Interviewer: What is the target, and where does the binder sit?

Designer: It is a GTP-binding protein from Bifidobacterium, possibly just one domain. A 63-residue minibinder lays two helices and their connecting loop across a site of helices and strands, with both hydrophobic and acidic patches. All structures and effects here are computed, and none has experimental confirmation.

Interviewer: The target sequence is: MFNVDDSELQNSELKKKLADSVAPAPAIFLNAQFESELTELDEADAREMLQDAGLEESGLDQLARVGFDILGLQTFLTAGEKEVRAWQIHKGWTAPQAAGVIHTDFEKGFIKAEVVSYDDFVDANGSMAKIKEEGKLRLEGKDYVMQDGDIVEFKFNVSKA

The starting binder is: QKYIDINSPEFKLFMDLLEEYIFIMEQPRYIKPFSNGKEYRYYKRLKRKVGKQLVKAIIKLYQ

Predicted structure:
Amino acid sequence: MFNVDDSELQNSELKKKLADSVAPAPAIFLNAQFESELTELDEADAREMLQDAGLEESGLDQLARVGFDILGLQTFLTAGEKEVRAWQIHKGWTAPQAAGVIHTDFEKGFIKAEVVSYDDFVDANGSMAKIKEEGKLRLEGKDYVMQDGDIVEFKFNVSKA
Amino acid sequence: QKYIDINSPEFKLFMDLLEEYIFIMEQPRYIKPFSNGKEYRYYKRLKRKVGKQLVKAIIKLYQ
Repeated sequence: MFNVDDSELQNSELKKKLADSVAPAPAIFLNAQFESELTELDEADAREMLQDAGLEESGLDQLARVGFDILGLQTFLTAGEKEVRAWQIHKGWTAPQAAGVIHTDFEKGFIKAEVVSYDDFVDANGSMAKIKEEGKLRLEGKDYVMQDGDIVEFKFNVSKA
Repeated sequence: QKYIDINSPEFKLFMDLLEEYIFIMEQPRYIKPFSNGKEYRYYKRLKRKVGKQLVKAIIKLYQ
């Protein structure tokens, strides 16, 4: 991450030279004072300030996107009766490891995971009854490697904790 | 030119806030089709709050 002033942020040649100096690592450029000023504005004013600077997104949002990828993170979802919630795990984690992010006891007591893809969940408008009727719900065991966007309900036995 | 000490309290705070900010950014992306707007606005406000803390942590990290 490079903390630069406004003129440096607009200098494509300088940014290319700096990015090349750290390759293959990604380079992120931001002005920390500019980012501080953005946080004080509502969404409409912040968008105008970004547009006036010739920027499509804040440096913080860029940092978060790049950080998500570098940290090797991916997302899974739990769908409750009235709520869908996103959780972050590391790529390559198994279903028991993912359950442990919700609660540490869920990893130890893991039995199975009921999994549906995000696209199938959206296509069914969140109806688990429709998903089951269409045969889209999968039962996965302890060796299942989580896929990005999986909607999961874990089955577990907390009495063995 | 400073090297960042990855074992420093300042770096730990930066990483914790970055992870929280990532989490907050991901919630609206996935919940929008299923939310009534109240939850969506809550996460947007939370993003602003954590974003302020994250910027302060970035400034402190480079001091």

Each variant faces the incumbent, the best design so far. Evaluate how R29I/L54N affects the starting binder.

Designer: It probably underperforms by a wide margin. Arg29, in the first helix, only grazes the target's Tyr118, while Leu54, in the second, rests against the target's Leu60. Polar asparagine may suit that hydrophobic spot poorly, but the variant's placement is too uncertain to read new contacts or blame either substitution.

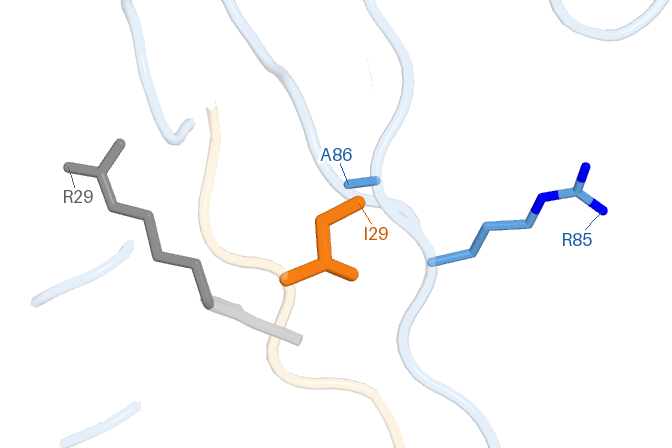
R29I, with the variant overlaid on the earlier pose, showing the old side chain in gray, the new in orange and target Arg85 and Ala86 in blue. The close-ups each come from a single predicted structure, whose polar contacts are dashed; the discussion ignores those that don't recur across predictions.

Interviewer: Should I expect Y30F/V55A to boost binding?

Designer: No, expect little change. In the first helix, Phe30 keeps tyrosine's contacts with the target's Thr75, Leu77 and Tyr118, so the hydroxyl seems dispensable here. In the second, the smaller Ala55 still meets target Glu35 and Ser36 but loses Leu60, while binder Ile58 reaches Ala32.

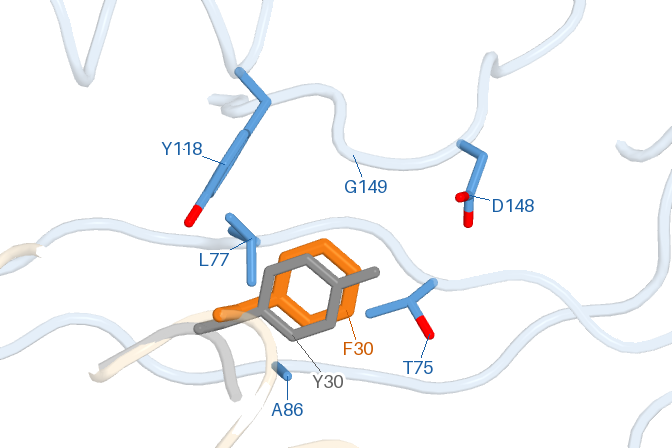
Y30F beside target Thr75, Leu77 and Tyr118.

Interviewer: Does the E26K/V55I variant retain less affinity than the incumbent?

Designer: No, it is predicted to retain about the same. Position 26, in the first helix, touches the target's Phe68 with either charge, perhaps through the carbons of its side chain. The longer Ile55 adds target Ala32 to valine's contacts, without evident benefit.

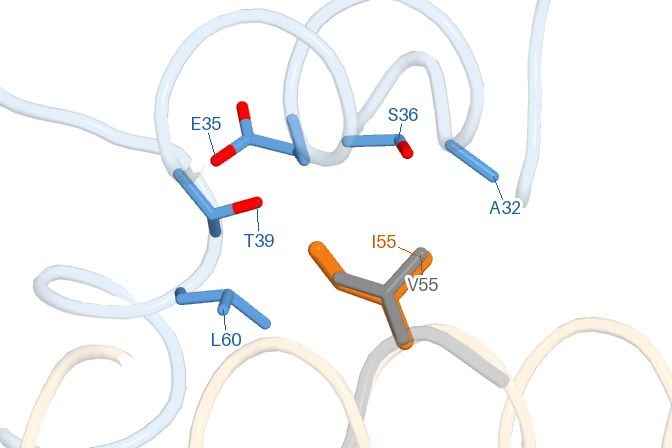
V55I beside target Ala32, Glu35, Ser36 and Leu60.

Interviewer: M25R/F34I: keep or toss, binding-wise?

Designer: Keep; predicted binding improves, making this the incumbent. In the first helix, Arg25 gives up methionine's contact with target Ala64 but forms a salt bridge with Asp61, despite the target's Arg65 nearby. In the loop, Ile34 preserves phenylalanine's hydrophobic contacts with target Val84, Phe121 and Val122. Binder Tyr30 and Glu39 also gain hydrogen bonds, so the salt bridge is only one possible cause.

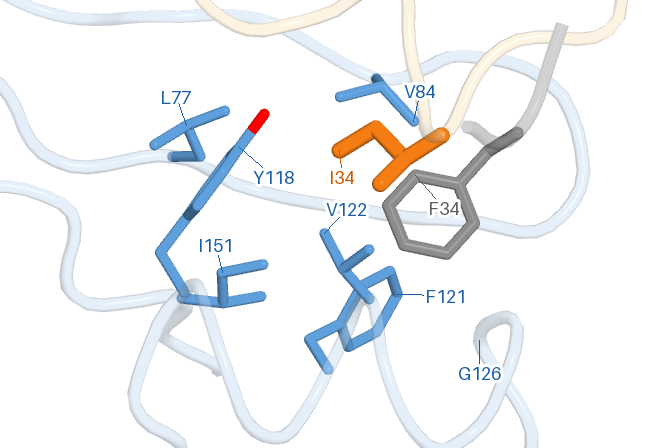
F34I beside target Val84, Phe121 and Val122.

Interviewer: What's I31L/P33R likely to do to binding?

Designer: Likely enhance it, so both carry forward. Leu31, late in the first helix, meets the target's Val84 as isoleucine does, and Arg33 takes over proline's loop contact with Val122. Binder Ile34 now reaches target Tyr118. Removing a rigid proline may let the loop settle better, though neither substitution is tested alone.

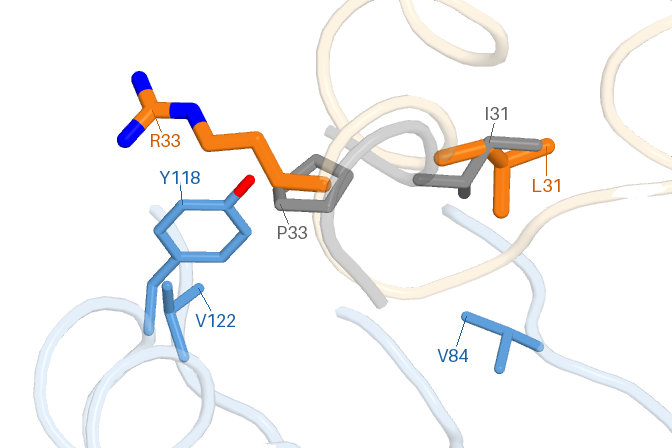
P33R and I31L beside target Val84, Tyr118 and Val122.

Interviewer: Evaluate E26Q/Y30R against the incumbent.

Designer: It probably underperforms. Gln26 keeps glutamate's hydrogen bond to target Thr75 but loses contact with Gln88. Arg30 trades tyrosine's hydrogen bond to target Asp148 for a salt bridge, shedding contacts with Thr75, Leu77 and Gly149. Binder Gln27 also loses its bond to the target's Ala86 backbone. Together, those losses may outweigh the new charge pair.

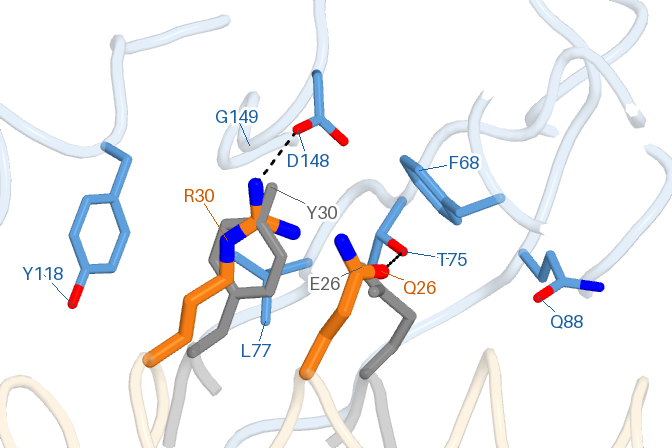
Y30R and E26Q beside target Phe68, Thr75, Tyr118 and Asp148.

Interviewer: Should I expect K2Y/E19M to boost binding?

Designer: Yes, a boost is likely, and this becomes the incumbent. Position 2, in the binder's opening tail, makes no lasting target contact either way. Nor does Glu19 in the first helix, but Met19 reaches the target's Leu71. A flexible hydrophobic chain suits leucine, making this the plausible, though unproven, source of the gain.

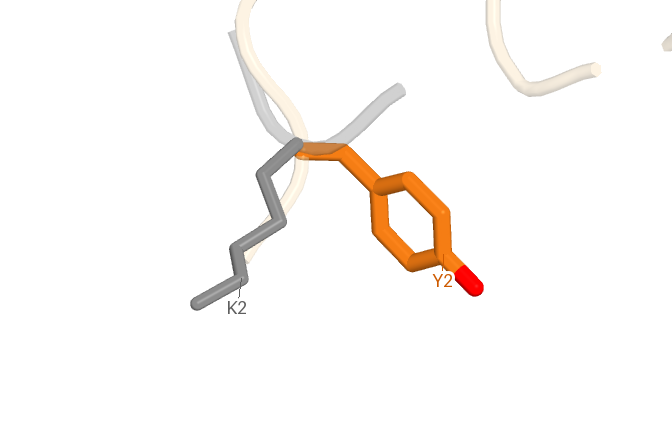
K2Y, with no target residue near enough to draw.

Interviewer: Does E26Q/K60R retain less affinity?

Designer: No, predicted affinity stays about level. Gln26 preserves glutamate's contacts with target Phe68 and Gln88 and its hydrogen bond to Thr75, which needs no charge. Position 60, late in the second helix, stays clear of the target as lysine or arginine.

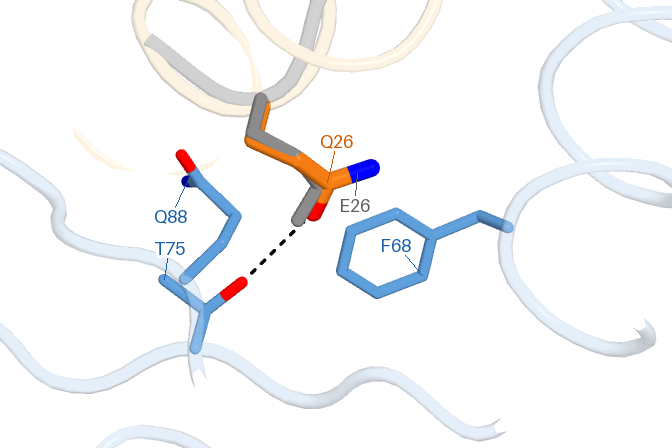
E26Q beside target Phe68, Thr75 and Gln88.

Interviewer: Q27R/R48Y: keep or toss?

Designer: Toss; predicted binding worsens sharply. In the first helix, Arg27 keeps glutamine's bond to the target's Ala86 backbone and adds one to Gln88, but binder Glu26 loses Thr75 and Gln88. In the second helix, Arg48 bonds to the backbone of target Thr39 and Glu40, whereas Tyr48 holds only Thr39. Crowding around position 27 and losing a positive charge near acidic residues could both contribute.

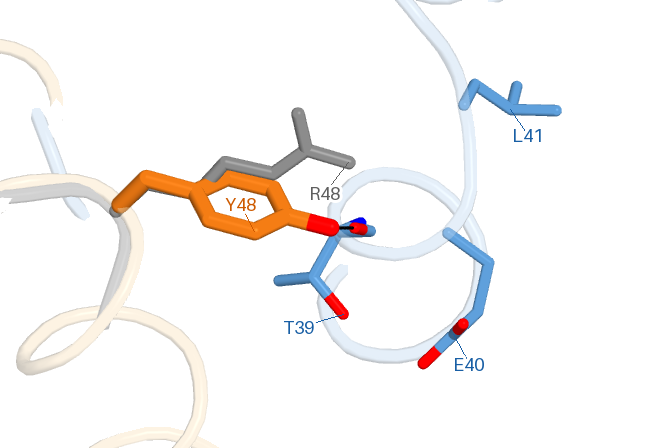
R48Y beside target Thr39, Glu40 and Leu41.

Interviewer: What's Y30M/Y40M likely to do?

Designer: Likely nothing much. Met30 keeps tyrosine's contacts with target Thr75, Leu77 and Tyr118 and adds Ala86, but loses Gly149 and the Asp148 hydrogen bond. An aromatic ring seems optional here. In the second helix, Tyr40 only brushes the target's Glu43, and Met40 makes no lasting contact.

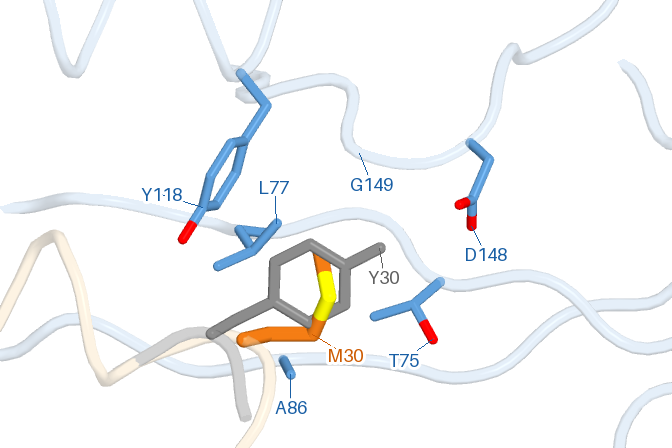
Y30M beside target Thr75, Leu77, Ala86 and Tyr118.

Interviewer: How does F14W/V55L compare with the incumbent?

Designer: It probably underperforms. In the first helix, Trp14 meets the target's Met1 just as phenylalanine does, and Leu55 keeps valine's contacts with Glu35, Ser36 and Leu60. Both are bulkier, but the contacts don't explain the decline.

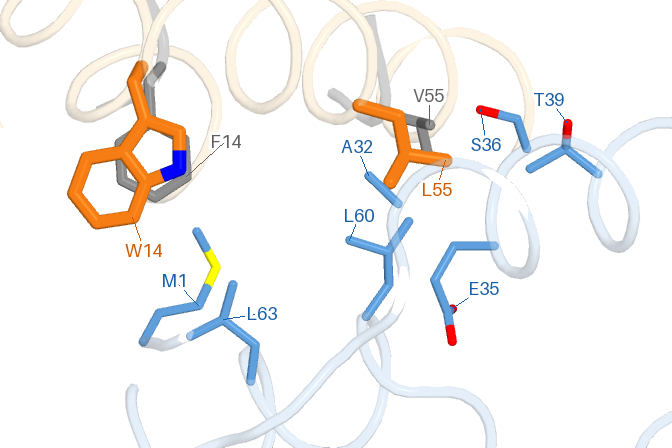
V55L and F14W beside target Met1, Glu35, Ser36 and Leu60.

Interviewer: Should I expect a boost from Q27R/K32E?

Designer: No, expect a decline. Arg27 bonds to target Gln88 but loses the Ala86 backbone bond, and binder Glu26 again lets go of Thr75 and Gln88. At the end of the first helix, reversing Lys32's charge removes its salt bridge to target Glu43. Both Arg27 variants disturb the same neighbor, which casts suspicion on arginine without isolating it.

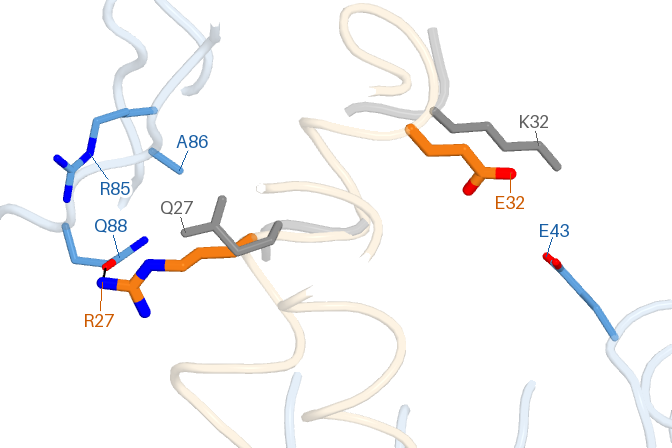
Q27R and K32E beside target Glu43, Ala86 and Gln88.

Interviewer: Does E39V/G51N retain less affinity?

Designer: Yes, it is predicted to retain less. Both sit in the second helix. Valine's side chain cannot make Glu39's hydrogen bond to the target's Val84 backbone. Asn51, like glycine, only skims target Thr39 and Leu60, yet binder Arg48 and Lys52 lose their polar links to Glu40, perhaps because the added bulk nudges the helix.

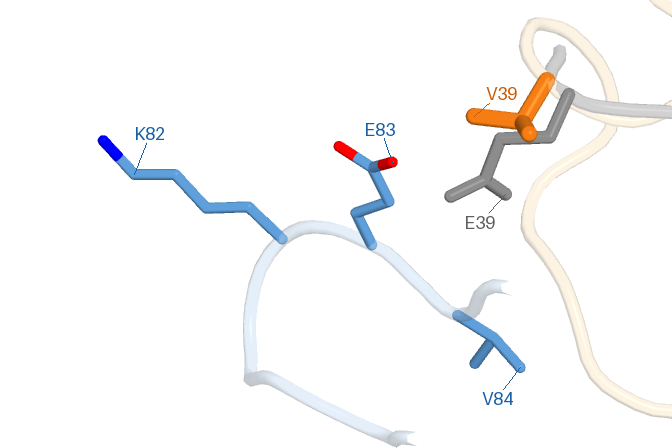
E39V beside target Lys82, Glu83 and Val84.

Interviewer: Y30R/V55A: keep or toss?

Designer: Keep; predicted binding improves, giving a new incumbent. Arg30 gives up tyrosine's packing but retains the backbone hydrogen bond to target Tyr118 and forms a salt bridge with Asp148. Ala55 loses target Leu60 while binder Ile58 gains Ala32. Unlike in the earlier Arg30 variant, Glu26 remains and Gln27 keeps its bond. Both substitutions have appeared before without a gain, so their value seems to depend on context.

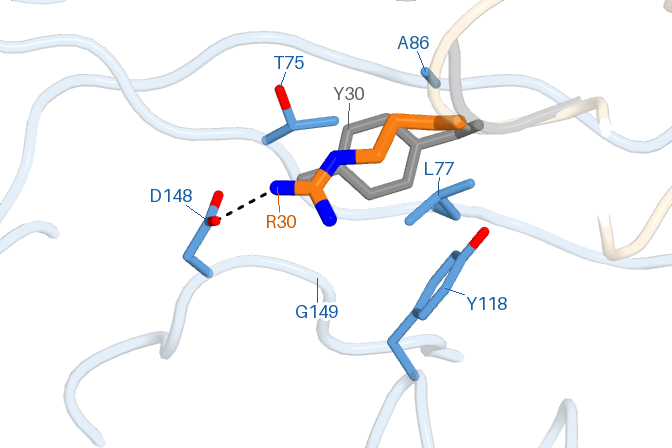
Y30R beside target Thr75, Leu77, Tyr118 and Asp148.

Interviewer: What's Y21L/Y43T likely to do to binding?

Designer: Likely diminish it greatly, and the variant cannot be placed reliably. In the first helix, Tyr21 lies against target Leu60 and Ala64 and hydrogen-bonds to Asp61, a bond leucine cannot supply. Tyr43, in the second, only brushes target Glu83 and Arg85. That points toward Tyr21, though Tyr43 could support the binder's fold.

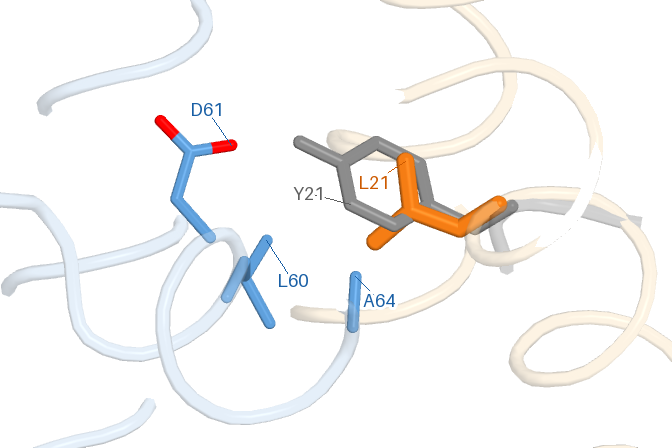
Y21L beside target Leu60, Asp61 and Ala64.

Interviewer: Evaluate E26Q/E39Q against the incumbent.

Designer: It probably underperforms. Gln26 keeps glutamate's contacts, while Gln39 retains the bond to the target's Val84 backbone and also touches Glu83. The contacts don't explain the drop. Neutral glutamine may accept hydrogen bonds less strongly, and E26Q's earlier tie with K60R hints at position 39.

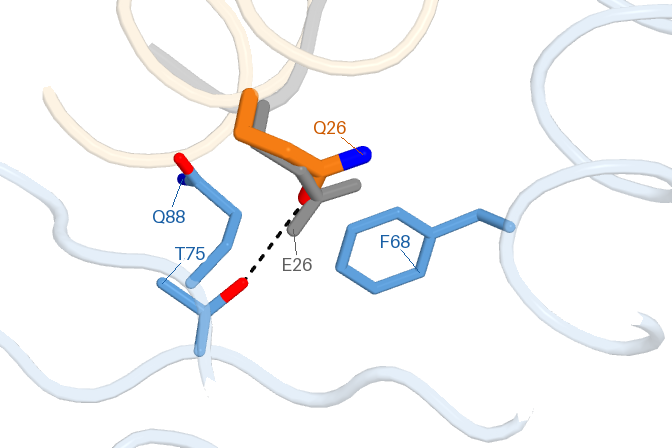
E26Q beside target Phe68, Thr75 and Gln88.

Interviewer: Should I expect R41N/Y62F to boost binding?

Designer: No, expect essentially no change. Position 41, in the second helix, stays off the target either way. At that helix's end, Phe62 loses tyrosine's hydrogen bond to the target's Met1 backbone but still rests against Met1 and Asn3, suggesting the ring matters more than the hydroxyl.

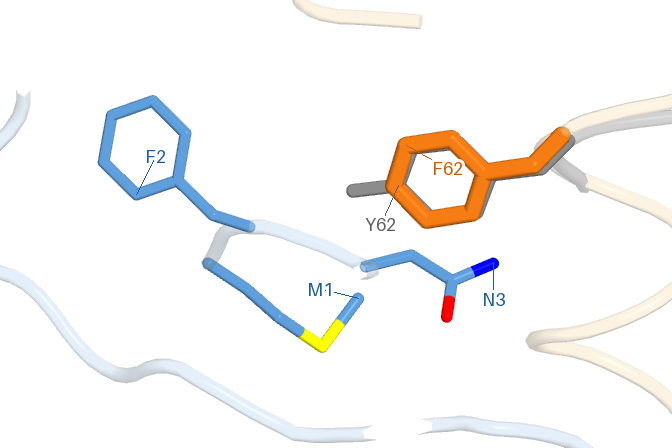
Y62F beside target Met1, Phe2 and Asn3.

Interviewer: Which design comes out best?

Designer: The one carrying K2Y/E19M/M25R/Y30R/I31L/P33R/F34I/V55A. It is predicted to bind far better than the start, with a confidently modelled interface.

Its sequence is: QYYIDINSPEFKLFMDLLMEYIFIREQPRRLKRISNGKEYRYYKRLKRKVGKQLAKAIIKLYQ

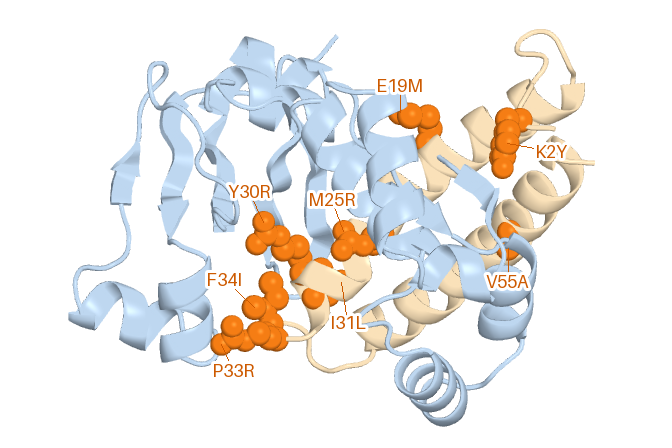
The final complex, with the target pale blue, the binder pale orange and side chains that differ from the start as orange spheres.

Interviewer: So what does this target want from a binder?

Designer: The predictions favor hydrophobic side chains on its nonpolar patches: binder Met19 and Ile22 at Leu71, Leu31 and Ile34 at Val84, Leu54 at Leu60, and a ring at position 62 against Met1. They favor positive charges facing its acids: binder Arg25 and Lys47 at Asp61, Lys32 and Lys44 at Glu43, Lys52 at Glu40, and Arg30 at Asp148, here accompanied by a small Ala55. Binder Tyr21, Gln27, Glu39 and Arg48 supply hydrogen bonds worth preserving, as does Glu26 or a similar polar residue.

They disfavor arginine at binder position 27, an acid at 32, replacing Glu39, and especially the pairs that remove Tyr21, Arg48 or Leu54. Because every variant changes two residues, each single-position preference remains an inference.